Engineer: The target is the SSCRP protein from Sordariomycetidae.

Target sequence: MQTFSLIALASLLASFAAASPAPSPAPDADVPRIVKRGEGVHLVNCGSSYSAVVYCENDGNCNFFPGAGNQCIPGNGGLFAWEGGSKSCKFPGTGTTFTWNIVGNAQSQANFANVGSGNNGFHGFQIFKDDKHVMYTDGNGNQCRSIYYCLP

Starting minibinder: QSLMERLARVPSAEFRRAFLEFLEEYREEIEEAARAILEQLGGEPEPGTPEYREFERRLERFIMRRFMAWLYKNGLTHLNKYAEEFFDQ

This is the structural model for those sequences.
Amino acid sequence: MQTFSLIALASLLASFAAASPAPSPAPDADVPRIVKRGEGVHLVNCGSSYSAVVYCENDGNCNFFPGAGNQCIPGNGGLFAWEGGSKSCKFPGTGTTFTWNIVGNAQSQANFANVGSGNNGFHGFQIFKDDKHVMYTDGNGNQCRSIYYCLP
Amino acid sequence: QSLMERLARVPSAEFRRAFLEFLEEYREEIEEAARAILEQLGGEPEPGTPEYREFERRLERFIMRRFMAWLYKNGLTHLNKYAEEFFDQ
Repeated sequence: MQTFSLIALASLLASFAAASPAPSPAPDADVPRIVKRGEGVHLVNCGSSYSAVVYCENDGNCNFFPGAGNQCIPGNGGLFAWEGGSKSCKFPGTGTTFTWNIVGNAQSQANFANVGSGNNGFHGFQIFKDDKHVMYTDGNGNQCRSIYYCLP
Repeated sequence: QSLMERLARVPSAEFRRAFLEFLEEYREEIEEAARAILEQLGGEPEPGTPEYREFERRLERFIMRRFMAWLYKNGLTHLNKYAEEFFDQ
């Protein structure tokens, strides 16, 4: 986790620019935001209180309590059983439905193993067992831990 | 030590080639993620500060998640053990 300094990042990026020309900036206006390779979905448990599907447009920046449009509370609230069959959650505001299927024994597998798949109605996601790190603290002091992460 | 110096010490040549290939493919996404993290942290922190270490942690986690998914997509999950050790430093 250490040694990835800003200088190291600049050297890394410069090395790739020297080996390959830097690509032109992609036009932002014509690319649907739901197809960005930097996005991520986290299936989180917040204390013993509730579970949430959390959407991050940029998964590098996913360490804060999400706004209502980027959070979906599955089921009837409370802690949600993520595993065992096809399940879904419809995000308020956008109406986007995230659907996932996670194998029943996912929690017995190694961290970062592929344990399922999902989709948001526009493209697919692969789902991996996360390490239960705290992503953020919600407005009531619950620590919200990443149980699974979903990447396009 | 730099990410490249850490990579050079991994005993698998296949892992080293895979990671470099991944970094080249995902360079733009990594740059965008780094920029987004810095914006949330309020700008570029000074090296050696807790904010700088938090930037590094967040960026490395972003890279790790994408690389693990990339290994899966490319049929390279036999390299997972090297990746887990590499990012657990």

Analyst: All structures and binding effects here are predictions from modelled interfaces, not measurements.

Engineer: Binder Y52, in helix 3, rests against target L6 and hydrogen-bonds to its backbone. Does the Y52W candidate hold on to the target more tightly?

Analyst: Seemingly not; its predicted grip stays similar. Tryptophan keeps the L6 contact without the hydrogen bond, suggesting that bond adds little. The starting design remains the incumbent.

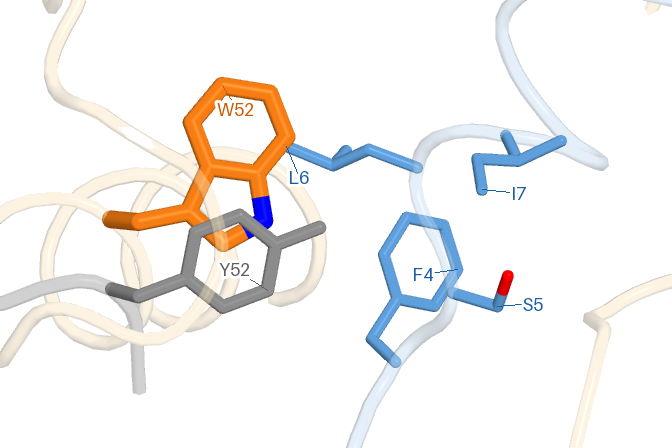
Y52W near target F4, S5, L6 and I7, with the old side chain gray, the new one orange and target residues blue. Here and below, any dashes link polar atoms that lie close in one sampled model; the text counts only contacts that most of the models share.

Engineer: Y52F removes that same tyrosine's hydroxyl. Which way does binding move, if at all?

Analyst: No change is predicted. Phenylalanine also meets target L6 without the bond, so an aromatic ring alone appears sufficient.

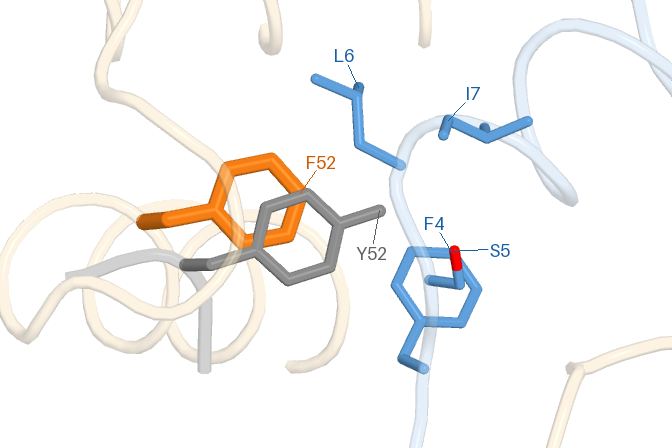
Y52F beside target F4, S5, L6 and I7.

Engineer: Binder Q40, in helix 2, grazes target N61, N63 and F64. Does Q40S gain or lose affinity against the incumbent?

Analyst: Neither; computed affinity is conserved. The shorter serine only brushes N61, so glutamine's extra reach probably contributes little.

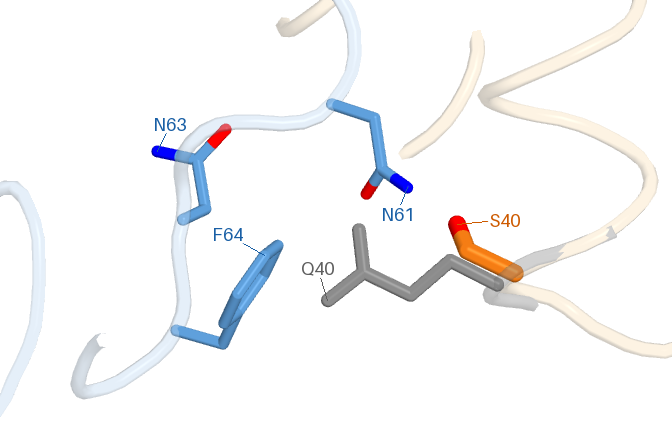
Q40S with target N61, N63 and F64.

Engineer: Binder L59, in helix 3, leans on target L9. Does L59I hold on more tightly?

Analyst: Apparently not; the modelled grip is much the same. Isoleucine meets target F4 instead, while helix 2 loses some contact with target L12 and F16. The gains and losses may offset each other.

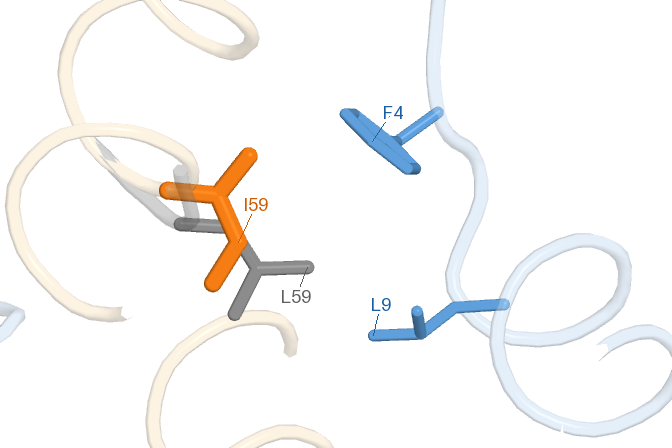
L59I with target F4 and L9.

Engineer: Binder M4, in helix 1, touches target L12. What is the direction of any binding change with M4L?

Analyst: There is none in the prediction. The pose shifts and leucine lies against target L9, suggesting that this hydrophobic helix accepts more than one packing arrangement.

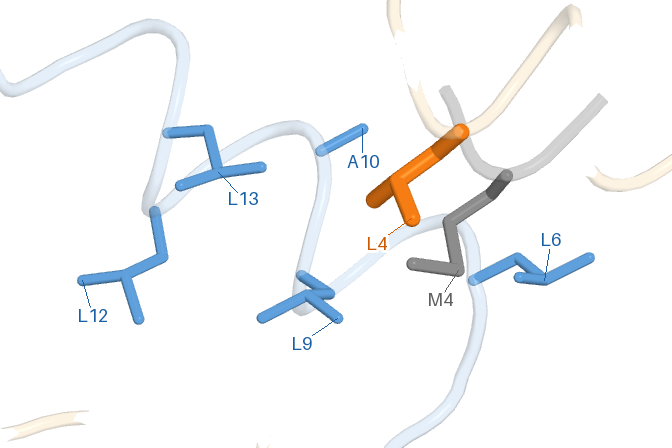
M4L near target L6, L9, L12 and L13.

Engineer: The binder's terminal Q89 shares a backbone hydrogen bond with target M1. Does Q89E gain or lose affinity?

Analyst: Neither; expected affinity holds level. Glutamate makes no lasting contact, and a bond between chain ends may be too fleeting to be missed.

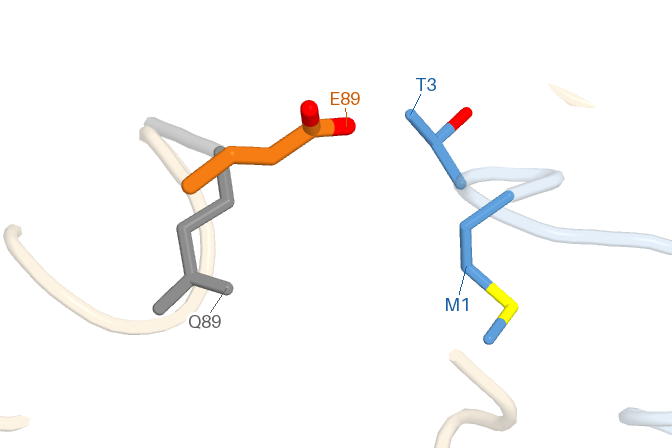
Q89E with target M1 and T3.

Engineer: Binder L23, in helix 2, sits against target L12 and F16. Does L23F tighten the hold?

Analyst: Seemingly not; the predicted hold is comparable. Phenylalanine touches target L13 instead, plausibly an even trade of hydrophobic contacts.

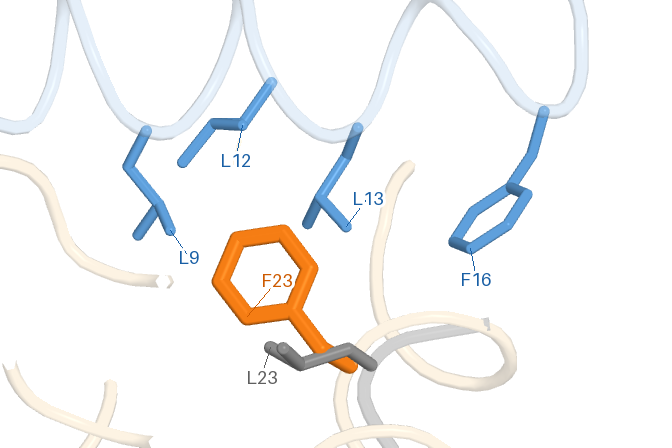
L23F beside target L9, L12, L13 and F16.

Engineer: Binder R66, in helix 3, hydrogen-bonds to the backbone of target R37, G38 and E39. It also touches target G38 and L151 and forms a salt bridge with D59. Which way, if any, does R66H move binding?

Analyst: Upward: predicted binding improves greatly, and this candidate becomes the incumbent. Histidine hydrogen-bonds to D59 and keeps the L151 contact. Neighbouring binder R65 gives up target D130 and H133, but now touches target H42, bonds to the D59 backbone and uses its own backbone to bond to target Y149. The compact ring may fit this site better and let R65 settle, even though arginine offers more hydrogen bonds.

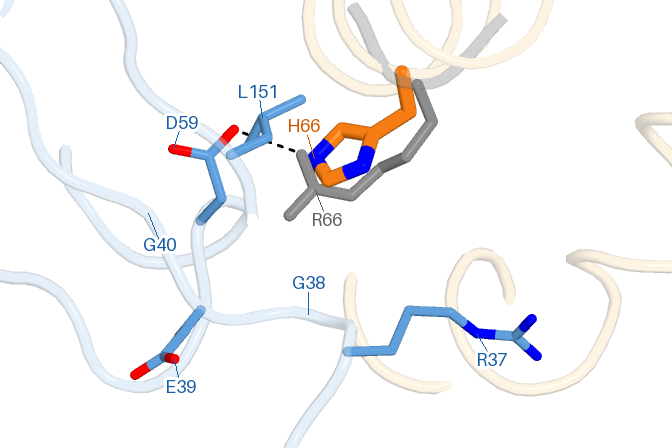
R66H among target R37, G38, E39, D59 and L151.

Engineer: Binder F62, in helix 3, lies over target D59 and G60. Does adding F62Y gain or lose affinity?

Analyst: It loses predicted affinity, so F62 stays. Tyrosine covers the same residues, but binder R65 loses its contact with target H42 and its bond to the D59 backbone. The added hydroxyl may crowd this loop or be costly to bury.

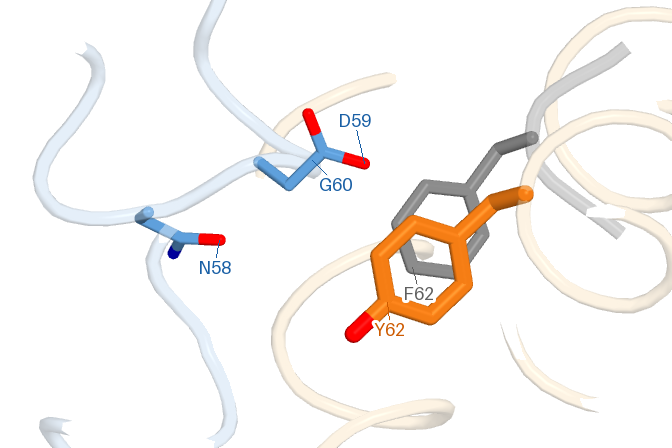
F62Y against target N58, D59 and G60.

Engineer: Binder P45, in a loop, has no regular target partner. Does P45L grip more firmly?

Analyst: It seems not; the computed grip stays similar. The pose shifts, yet leucine only skims target A17, probably too lightly to matter.

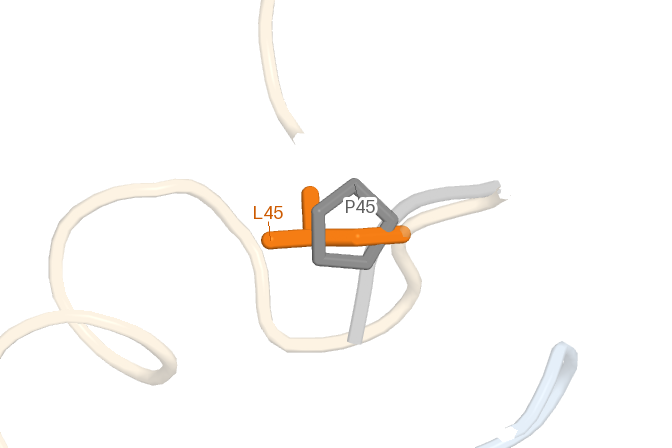
P45L, with the old binder laid onto the new pose and no target residue close enough to draw.

Engineer: In the incumbent, binder L59 touches target F4. Does L59F move binding in either direction?

Analyst: No movement is predicted. Phenylalanine meets target L9, while binder R65 trades target H42 and the D59 backbone for salt bridges with target D130 and D131. Position 59 appears to tolerate several hydrophobic shapes.

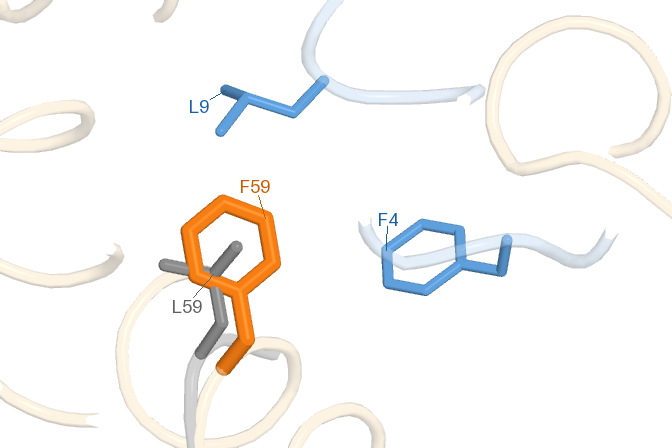
L59F with target F4 and L9.

Engineer: Binder R6, in helix 1, lightly brushes target Q2 and T3. Does R6S gain or lose affinity?

Analyst: Neither; modelled affinity is preserved. Serine has no persistent contact, suggesting that this edge of the interface provides little support.

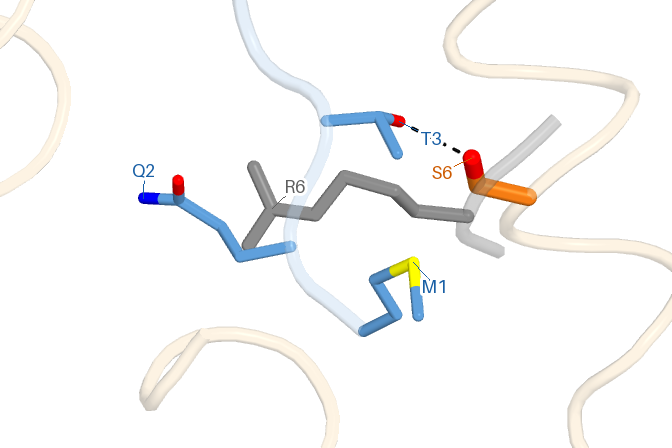
R6S near target M1, Q2 and T3.

Engineer: Binder Y72, in helix 3, rests on target N114, Q126 and F128. Does Y72W hold on more tightly?

Analyst: Seemingly not; the expected grip is similar. Tryptophan covers the same residues, so its larger ring apparently finds nothing more to use.

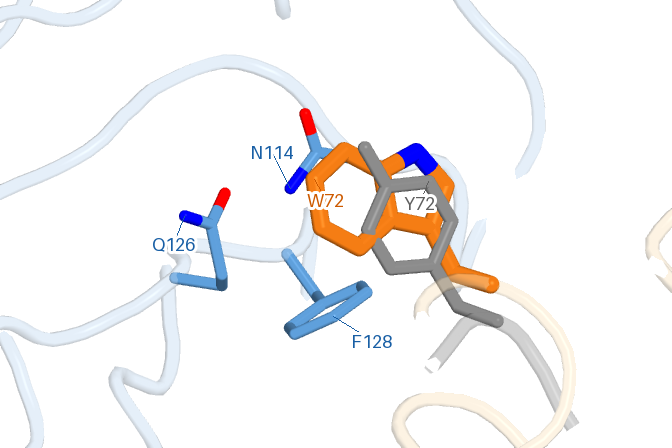
Y72W against target N114, Q126 and F128.

Engineer: Binder Q89 now only grazes target M1 and Q2. Which direction, if any, does binding take with Q89S?

Analyst: It stays level in the prediction. Serine, like glutamate, finds no stable partner, which fits a dispensable terminal side chain.

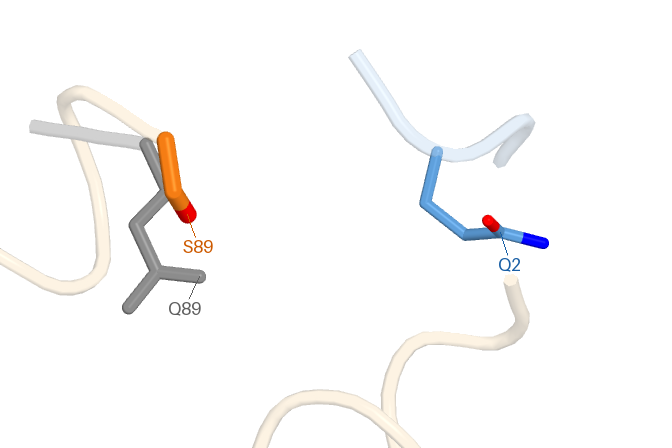
Q89S near target Q2.

Engineer: Binder M64, in helix 3, presses against target F112. Does M64R gain or lose affinity?

Analyst: It gains predicted affinity, making R66H+M64R the incumbent. Arginine keeps the F112 contact, while binder R61 loses its salt bridge with target D131, so the contacts alone do not explain the gain. A positive group may suit the aromatic ring and the nearby acidic D131, but that is an inference.

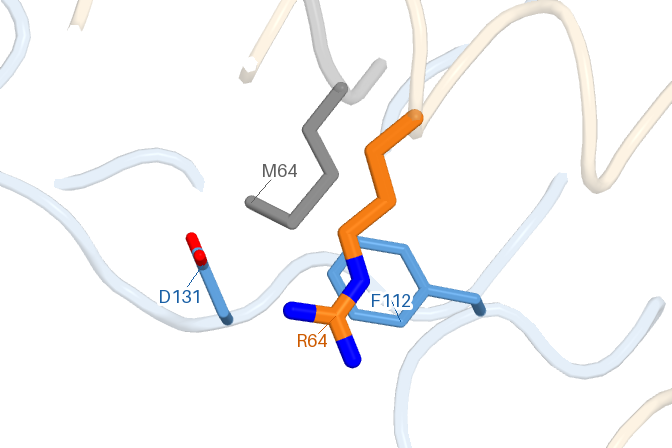
M64R with target F112 and D131.

Engineer: Binder R57, also in helix 3, makes no sustained target contact. Does R57A strengthen the hold?

Analyst: Apparently not; the modelled hold is about the same. The pose shifts, but alanine also stays clear of the target, so this side chain probably matters little to the interface.

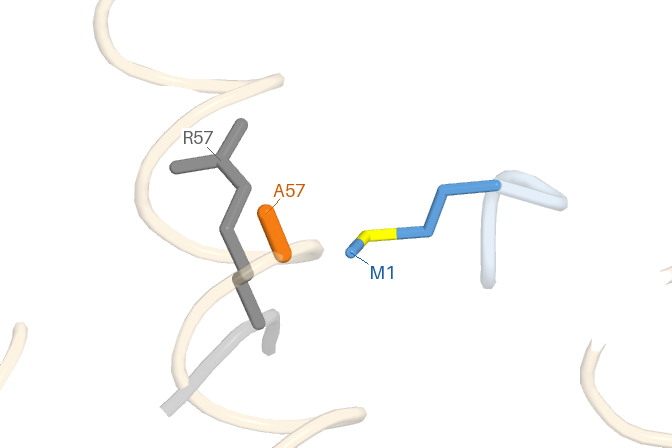
R57A with target M1.

Engineer: Binder K73, further along that helix, hydrogen-bonds to the backbone of target P152. Does K73R send binding up or down?

Analyst: Neither direction is predicted. Arginine gives up that bond and lies against target Q126, perhaps an equal exchange.

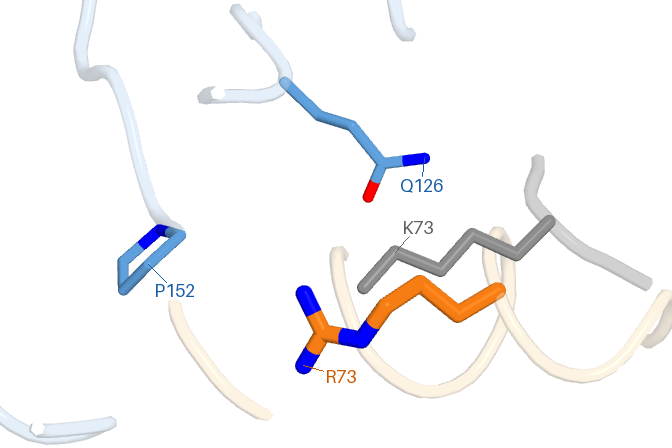
K73R with target Q126 and P152.

Engineer: Binder I37, in helix 2, just reaches target G60. Does I37N gain or lose affinity against the incumbent?

Analyst: It gains computed affinity, and the mutation is kept. Asparagine hydrogen-bonds to the G60 backbone. Binder A33 now meets G60 too, and binder E29 and E32 touch target V35, although E32 loses its salt bridge with target K36. Glycine leaves its backbone accessible, so an amide probably suits this loop better than a hydrocarbon side chain.

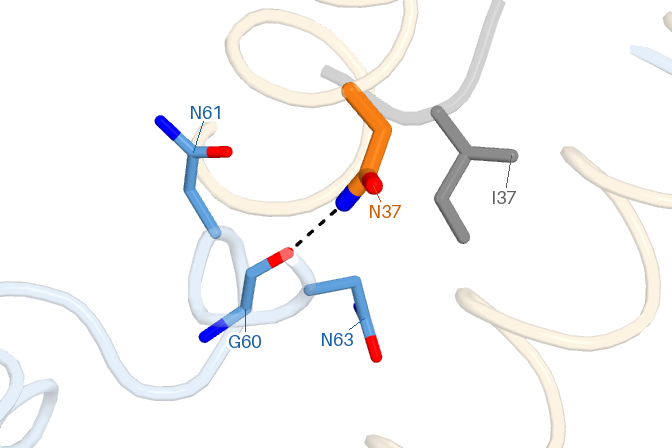
I37N beside target G60, N61 and N63.

Engineer: Which candidate is best overall?

Analyst: R66H+M64R+I37N, which is predicted to bind far better than the start and has a confidently modelled interface.

Its sequence: QSLMERLARVPSAEFRRAFLEFLEEYREEIEEAARANLEQLGGEPEPGTPEYREFERRLERFIRRHFMAWLYKNGLTHLNKYAEEFFDQ

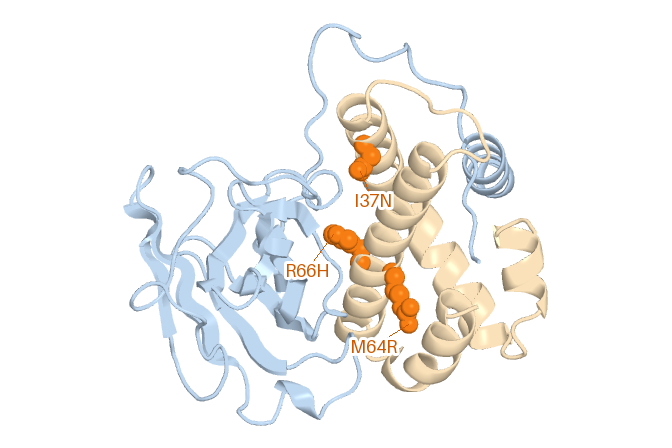
The whole final complex, with the target pale blue, the binder pale orange and side chains that differ from the start as orange spheres.

Engineer: What does this target want from a binder?

Analyst: The predictions favor a close fit around the target's D59 and G60 loop. On the binder, that means a compact, hydrogen-bonding histidine at 66, an amide at 37 and phenylalanine at 62, with R65 pairing with target D59 and lying against H42 and Y149. They also favor arginine over methionine at binder position 64, beside target F112.

Hydrophobic binder residues at 3, 4, 20, 23 and 55 cover the target's N-terminal stretch from F4 to F16, and an aromatic at 72 covers target F128. The swaps tried in those patches bring no predicted gain, nor do those near the binder's ends. The choices to avoid cluster at the target loop: a long arginine at 66, a hydroxyl on the ring at 62, and isoleucine at 37, where the target backbone offers a hydrogen bond.